Interviewer: How does a binder grip a surface where exposed strand backbone and greasy side chains lie among charged groups, many of them acidic? That is the problem posed by this site on a dithiol-disulfide isomerase from Pasteurellaceae.

The target, possibly one domain of the protein, is: MSIEKQPLFSNSWTVRIGDPGEEGANSHLFETTYVDLEAYWQGEQLHYCFTRKIEEHIELQQEFIDLKELFKFLQDYMDPISLGLLGVNIGKLLSEKNQ

The starting minibinder, 90 residues long, is: GKEIIEVVDRQGRRYTIEVEVREESPDLASIRFVILDPNQKHDVNLRVAIFMPGLPPQVRVVRLRNGKRRGAILDVPRPGRPVRVRVRAL

The two are predicted to dock like this:
């Protein structure tokens, strides 16, 4: 069964781990990290799903229903201004369901 | 520029880290990290807040894994702006 998910936030960045010239066969590598936050309705409750991937591998996936817990968690990944804007956008989504 | 900082992760482990912001071109920067503790073997997660005048701050998480003590965030867009960073361990 497919659940319609609504994207709320996404970001990605590429890092180099190690340096060229370090000893060993795998002296450095490039990795892209992806972070995504999606929401979906389950009955009258909005659920939030955060996913962190490194390349194609899910490193962390966590679901929330409590906004305070969600925002506390998101402080590791977002600046305060972006969190404020996210809060406005979530508020709009909740308001639109009641229309 | 280069600076040396001390950070403490959520498990109380302390690291000394060299952080360097390089403005590679007018439009791009890189942020480089070296963990200066030569016997460090733990995975290290760094929260990097990136500040440029007139732009919203950006946050990125860098995971130094498999005993690697060096890393970099590459190709940070900086449209003609100086870049400052704040780093903490998770």
């Amino acid at each position: 069964m497919s659940i319609e998910k609504q994207p709320l936030f996404s970001n990605s960045w590429t890092v180099r781990i190690g340096d060229p010239g370090e000893e060993g066969a795998n002296s450095h590598l490039f990795e892209t990290t992806y972070v995504d936050l999606e929401a979906y309705w389950q009955g009258e409750q909005l659920h939030y799903c955060f996913t962190r991937k490194i390349e194609e591998h899910i490193e962390l996936q966590q679901e929330f229903i409590d906004l305070k817990e969600l925002f506390k968690f998101l402080q590791d990944y977002m600046d305060p201004i972006s969190l404020g804007l996210l809060g406005v956008n979530i508020g709009k989504l909740l308001s639109e369901k009641n229309q | 520029g280069k600076e040396i900082i001390e950070v403490v992760d959520r498990q109380g482990r302390r690291y000394t880290i060299e952080v360097e912001v390089r403005e590679e071109s007018p439009d791009l920067a890189s942020i480089r990290f070296v963990i200066l503790d030569p016997n460090q073997k733990h995975d290290v997660n760094l929260r990097v807040a990136i500040f440029m005048p007139g732009l919203p701050p950006q946050v990125r998480v860098v995971r130094l894994r498999n005993g690697k003590r060096r890393g970099a965030i590459l190709d940070v867009p900086r449209p003609g702006r100086p870049v400052r960073v704040r780093v903490r361990a998770l």

Designer: All the structures and effects on binding here are computed, not measured. At the start, binder V61, R70, A72 and L74 make backbone hydrogen bonds along the target stretch from W13 to G18. Binder V59 rests against target Y77, M78 and D79, while several binder arginines pair with target carboxylates. Each round alters the best design so far, called the parent.

Interviewer: What comes of V to Y at position 59, in the binder's fifth strand?

Designer: Predicted affinity falls. Tyrosine keeps valine's contacts with target Y77, M78 and D79 and adds D76. Elsewhere, salt bridges to D76 appear, but binder R47 loses its hydrogen bond to target Q75, and binder R65 its bridge to E31. The ring may be too bulky to fit without disturbing the interface, so valine stays.

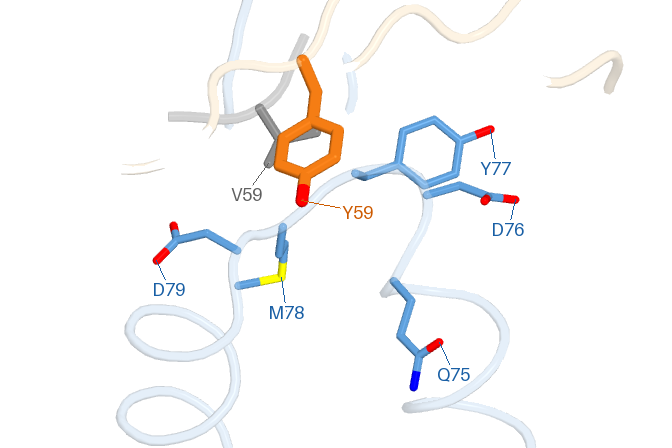
V to Y at position 59, with the old side chain gray, the new one orange and target residues Q75 through D79 blue. The close-ups each come from a single predicted structure, whose polar contacts are dashed; some don't hold up in repeat predictions, and the text doesn't count them.

Interviewer: And next door, R to V at position 60?

Designer: Predicted affinity is far lower. Arginine lies against target W13, whereas the valine variant has no reliably placed pose. A short side chain may be unable to cover the indole ring, but there are no new contacts to confirm that.

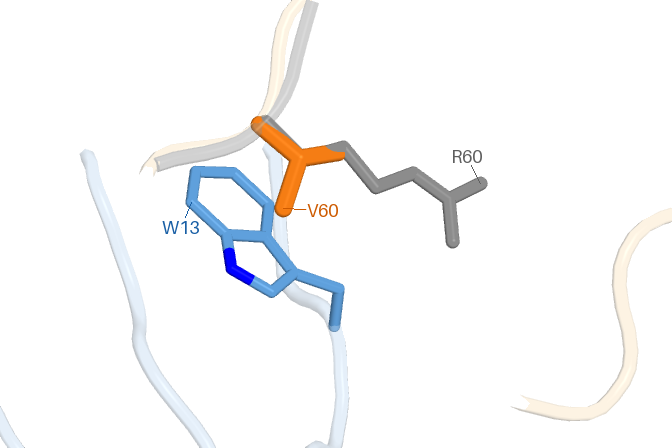
R to V at position 60 beside target W13, with the variant overlaid on the parent's pose.

Interviewer: What about R to H at position 60?

Designer: The modelled interaction gets much weaker. Histidine still touches target W13 and adds V15, but the binder sits in a different pose. Simply touching the tryptophan seems insufficient.

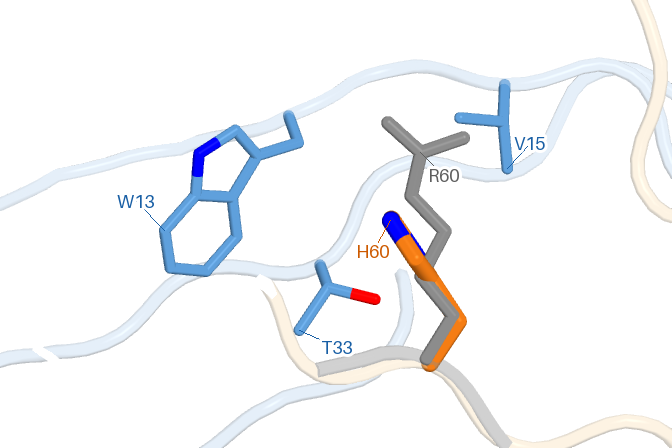
R to H at position 60 near target W13, V15 and T33, with the parent overlaid on the new pose.

Interviewer: This round pairs R to S at position 47 with P to R at position 57. What happens?

Designer: Predicted affinity falls sharply. Binder R47, in the fourth strand, hydrogen-bonds to the backbone of target Q75 and M78; serine bonds to that of D76 instead. Loop position 57 moves from target D79 to P80. A new salt bridge from binder R88 to D76 does not compensate, and this round cannot divide the blame.

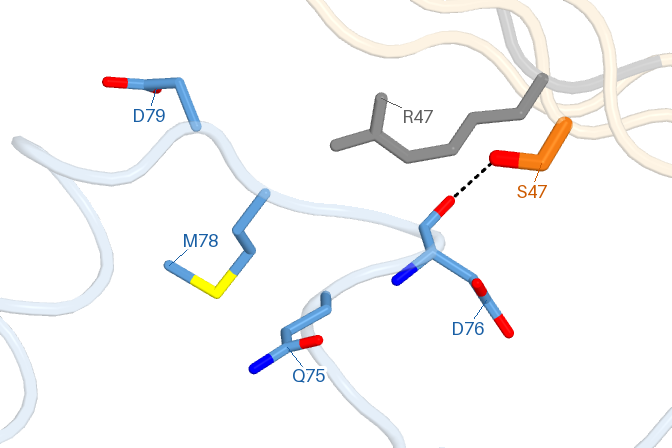
R to S at position 47, with target Q75, D76, M78 and D79.

Interviewer: How does P to T at position 57 fare?

Designer: Predicted affinity is about the same. Threonine leans on target D79 just as proline does, suggesting that the ring is dispensable. The parent keeps proline.

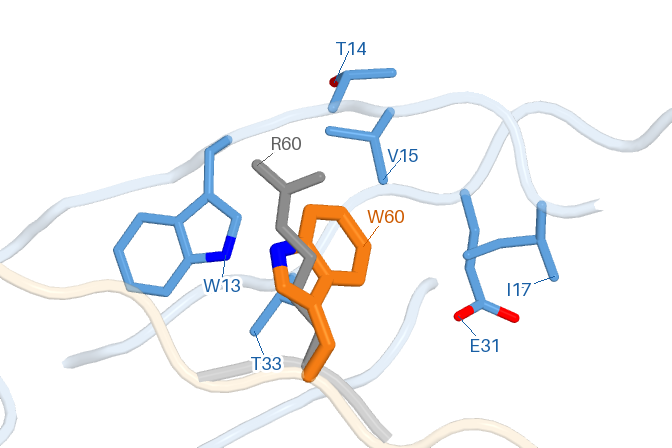
R to W at position 60 is shown in its own round.

Interviewer: To keep the order exact, R to W at position 60 comes just before that threonine round. What is its outcome?

Designer: Predicted affinity is much lower. Tryptophan meets target W13 as arginine does, but the pose shifts, separating binder R47 from target D76 and binder L64 from I17. A broad, rigid ring appears a poor substitute for a flexible, positive side chain. Neither it nor the threonine that follows is carried forward.

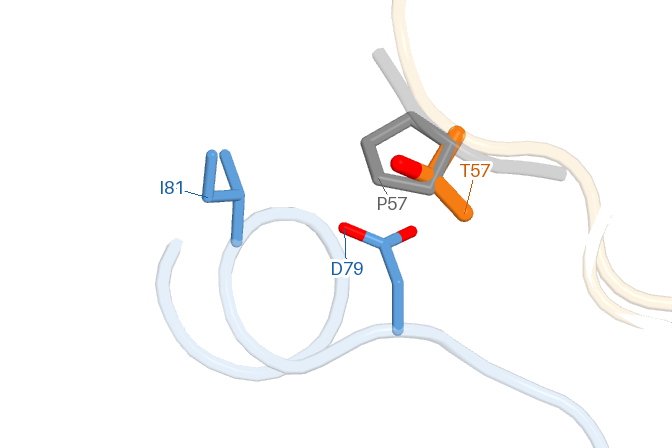
P to T at position 57, with target D79 and I81.

Interviewer: What of R to D at position 47 together with R to M at position 70?

Designer: The modelled interaction gets far weaker, and no dependable pose emerges. In the parent, R47 lies against target D76 and loop residue R70 forms a salt bridge with D19. Removing both positive charges and putting a carboxylate near D76 plausibly suits this acidic surface badly, though neither mutation is isolated.

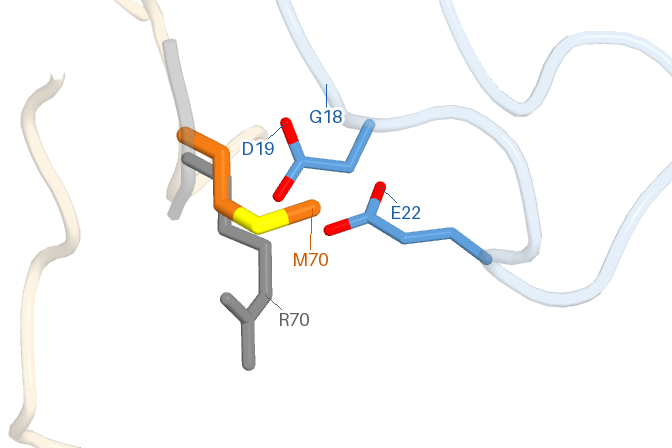
R to M at position 70 near target G18, D19 and E22, with the variant overlaid on the parent's pose.

Interviewer: And P to K at position 57 with V to L at position 62?

Designer: Predicted affinity falls steeply. Leucine, in the fifth strand, reaches target V15, which valine only grazes, but lysine hardly meets D79. Binder V59 also loses target M78 and D79, and binder V61 loses Y77. Disrupting that patch may outweigh the gains, whichever mutation causes it.

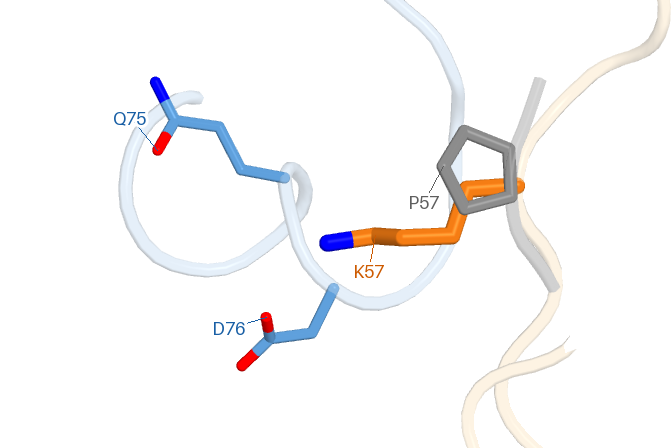
P to K at position 57 near target Q75 and D76, with the parent overlaid on the new pose.

Interviewer: What does P to R at position 57 do alone?

Designer: Predicted affinity is far lower. Arginine touches target D79, as proline does, without forming a salt bridge, so the contacts do not explain the loss. Since threonine is tolerated, this loop may prefer a compact residue. The starting design remains the parent.

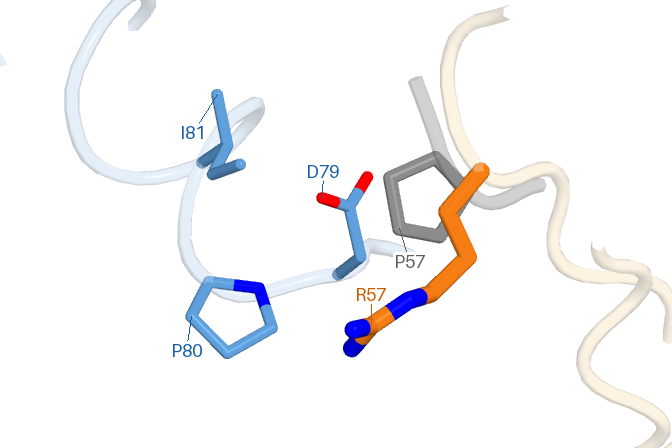
P to R at position 57, with target D79, P80 and I81.

Interviewer: What follows from R to A at position 70?

Designer: Predicted affinity rises, and this becomes the parent. Alanine gives up the salt bridge to target D19 but still touches it, keeps the backbone bond to G18 and adds P20. Binder R69 gains a backbone bond to G18, while binder K68 and V34 settle against G18 and P20 respectively. The smaller side chain may let the loop seat more closely.

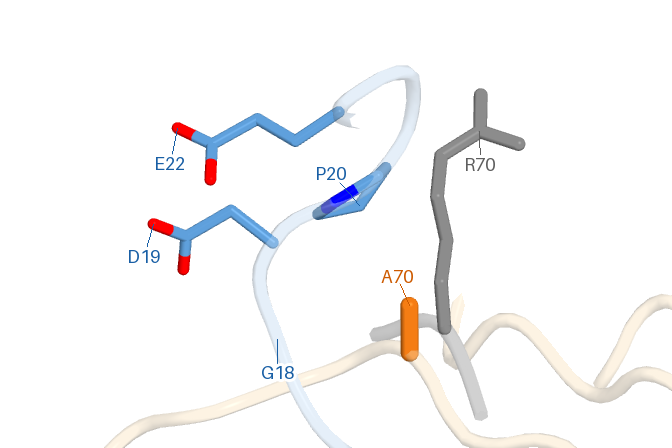
R to A at position 70, with target G18, D19, P20 and E22.

Interviewer: On that parent, how does R to M at position 63 turn out?

Designer: The modelled interaction gets much weaker. This fifth-strand arginine rests on target I54 and pairs with E59. Methionine holds no lasting contact, and the pose changes. It offers a long chain without the charge, which suggests that the salt bridge helps position the binder.

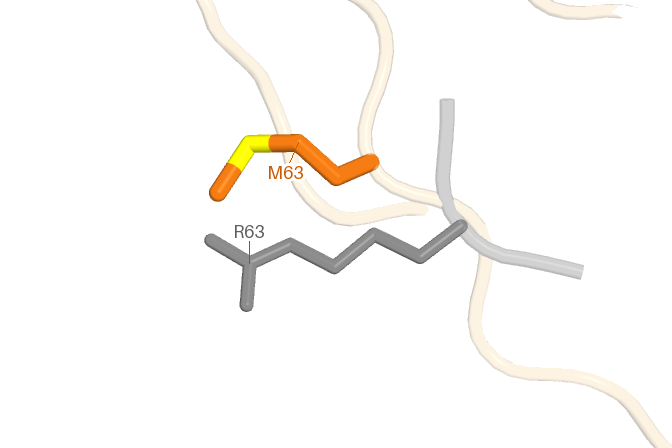
R to M at position 63, with the parent overlaid on the new pose and no target residue near enough to draw.

Interviewer: Take R to Y at position 65 with L to D at position 74.

Designer: Predicted affinity is essentially unchanged, so neither is kept. In the loop, tyrosine replaces the salt bridge to target E31 with a hydrogen bond and contact with I17 and E31. In the sixth strand, aspartate forms a salt bridge with target R16, which leucine only brushes. These exchanges may cancel, or each may matter little.

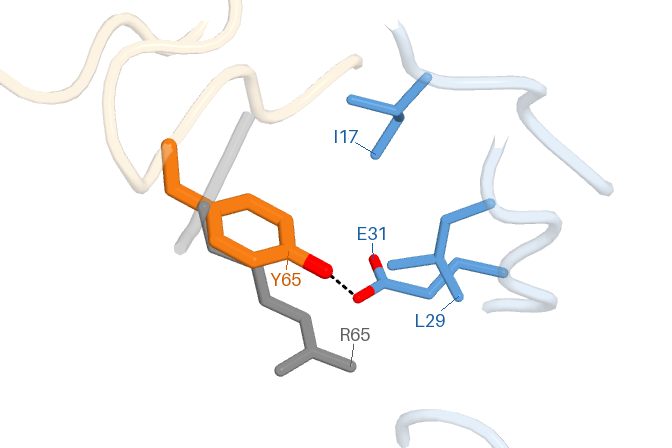
R to Y at position 65, with target I17, L29 and E31.

Interviewer: What about R to E at position 69 and R to E at position 88?

Designer: Predicted affinity falls a long way. Binder R69 has a backbone bond to target G18 and touches P20, while R88, in the seventh strand, pairs with target D76. Neither glutamate keeps a stable contact, the pose shifts, and binder K68 loses its bridge to D19. Repulsion from the acidic surface is a reasonable inference for the pair.

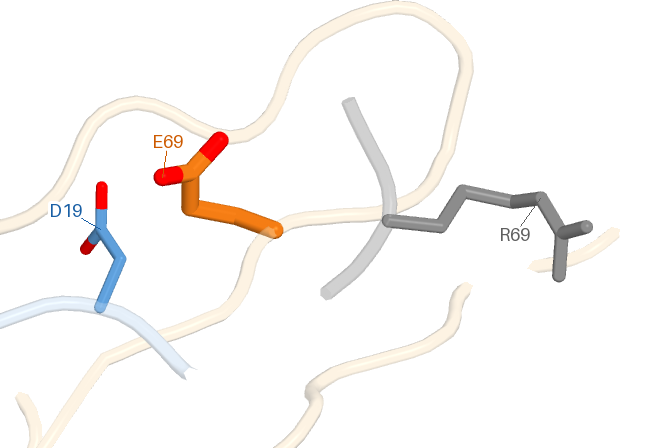
R to E at position 69 near target D19, with the parent overlaid on the new pose.

Interviewer: How about V to I at position 59?

Designer: The modelled interaction gets stronger, and isoleucine joins A70 in the parent. It touches target Y77 and M78, whereas valine also touches D79, so no new partner explains the gain. One extra carbon may fill this hydrophobic spot better, where tyrosine is too large.

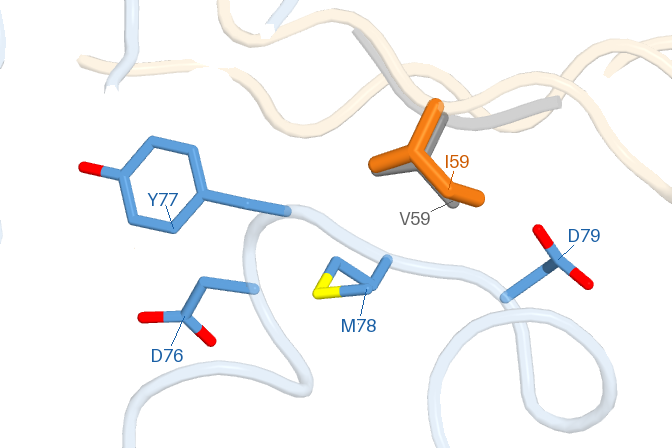
V to I at position 59, with target D76, Y77, M78 and D79.

Interviewer: And N to V at position 66 with A to R at position 70?

Designer: Predicted affinity is higher, and both are carried forward. Neither residue at loop position 66 steadily touches the target. The restored arginine lies on target P20 without its original bridge to D19, and the backbone bond to G18 passes to binder G71. Binder R69 now covers target I17 and L29, as L64 and K68 leave I17. Valine may reshape the loop so that arginine fits differently, although this round does not separate their effects.

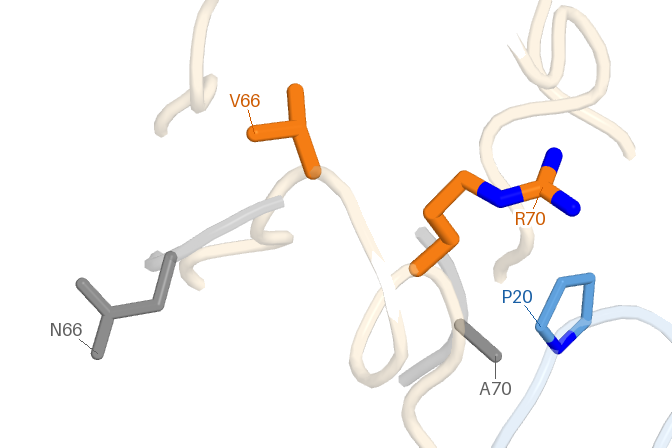
A to R at position 70 and N to V at position 66, with target P20 and the parent overlaid on the new pose.

Interviewer: What does R to K at position 60 give?

Designer: Predicted affinity holds about level, and arginine stays. Lysine lies against target W13 as arginine does. Set beside valine, histidine and tryptophan, this suggests a preference for a long, flexible, positive side chain, perhaps because a cation interacts favorably with the indole face.

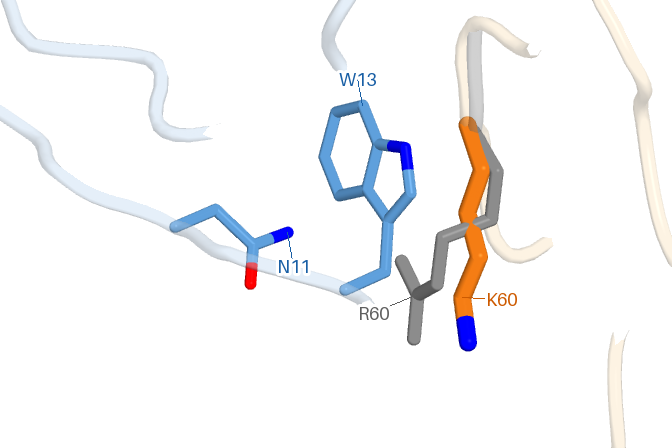
R to K at position 60, with target N11 and W13.

Interviewer: And V to I at position 61?

Designer: The modelled interaction barely changes, so valine stays. Isoleucine preserves this strand position's backbone bond to target W13 and its contact with Y77, and adds packing against W13 and R52. Binder R69 meanwhile loses target L29. Extra contacts need not bring a net gain.

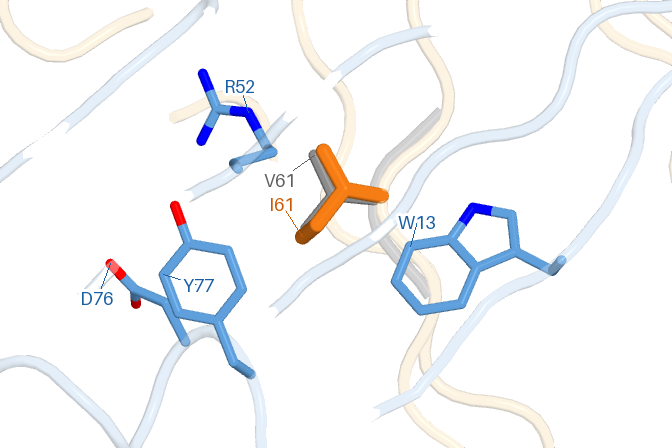
V to I at position 61, with target W13, R52, D76 and Y77.

Interviewer: Which design comes out best overall?

Designer: The one with V to I at position 59 and N to V at position 66, with position 70 back to arginine. Its predicted affinity is far higher than the starting design's, and its interface is modelled with confidence.

Its sequence is: GKEIIEVVDRQGRRYTIEVEVREESPDLASIRFVILDPNQKHDVNLRVAIFMPGLPPQIRVVRLRVGKRRGAILDVPRPGRPVRVRVRAL

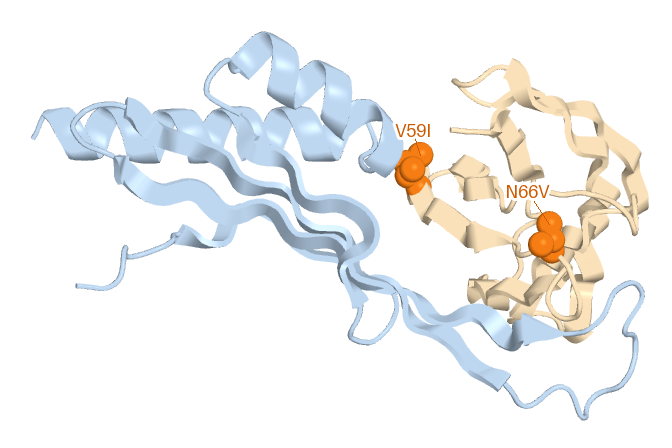
The whole final complex, with the target pale blue, the binder pale orange and side chains that differ from the start as orange spheres.

Interviewer: So what does this target want from a binder?

Designer: The predictions favor backbone pairing supported by modest hydrophobic side chains. Binder V61, I73 and G71 hydrogen-bond to target W13, R16 and G18 respectively. Isoleucine at position 59 suits target Y77 and M78, and either valine or isoleucine serves at 61. Position 60 does best with arginine or lysine against W13, and position 57 with compact proline or threonine.

Around that core, they favor positive residues facing the target's acids: binder R63 with E59, and R10, R47 and R88 around D76. The loop spanning positions 66 to 70 is best judged as a unit, since the preferred residue at 70 appears to depend on its neighbors.

They disfavor tyrosine at 59, short or aromatic residues at 60, arginine at 57, losing the charge at 63, and combinations that turn interface arginines into acids. An added contact or salt bridge is no guarantee of higher predicted affinity, especially when existing contacts give way.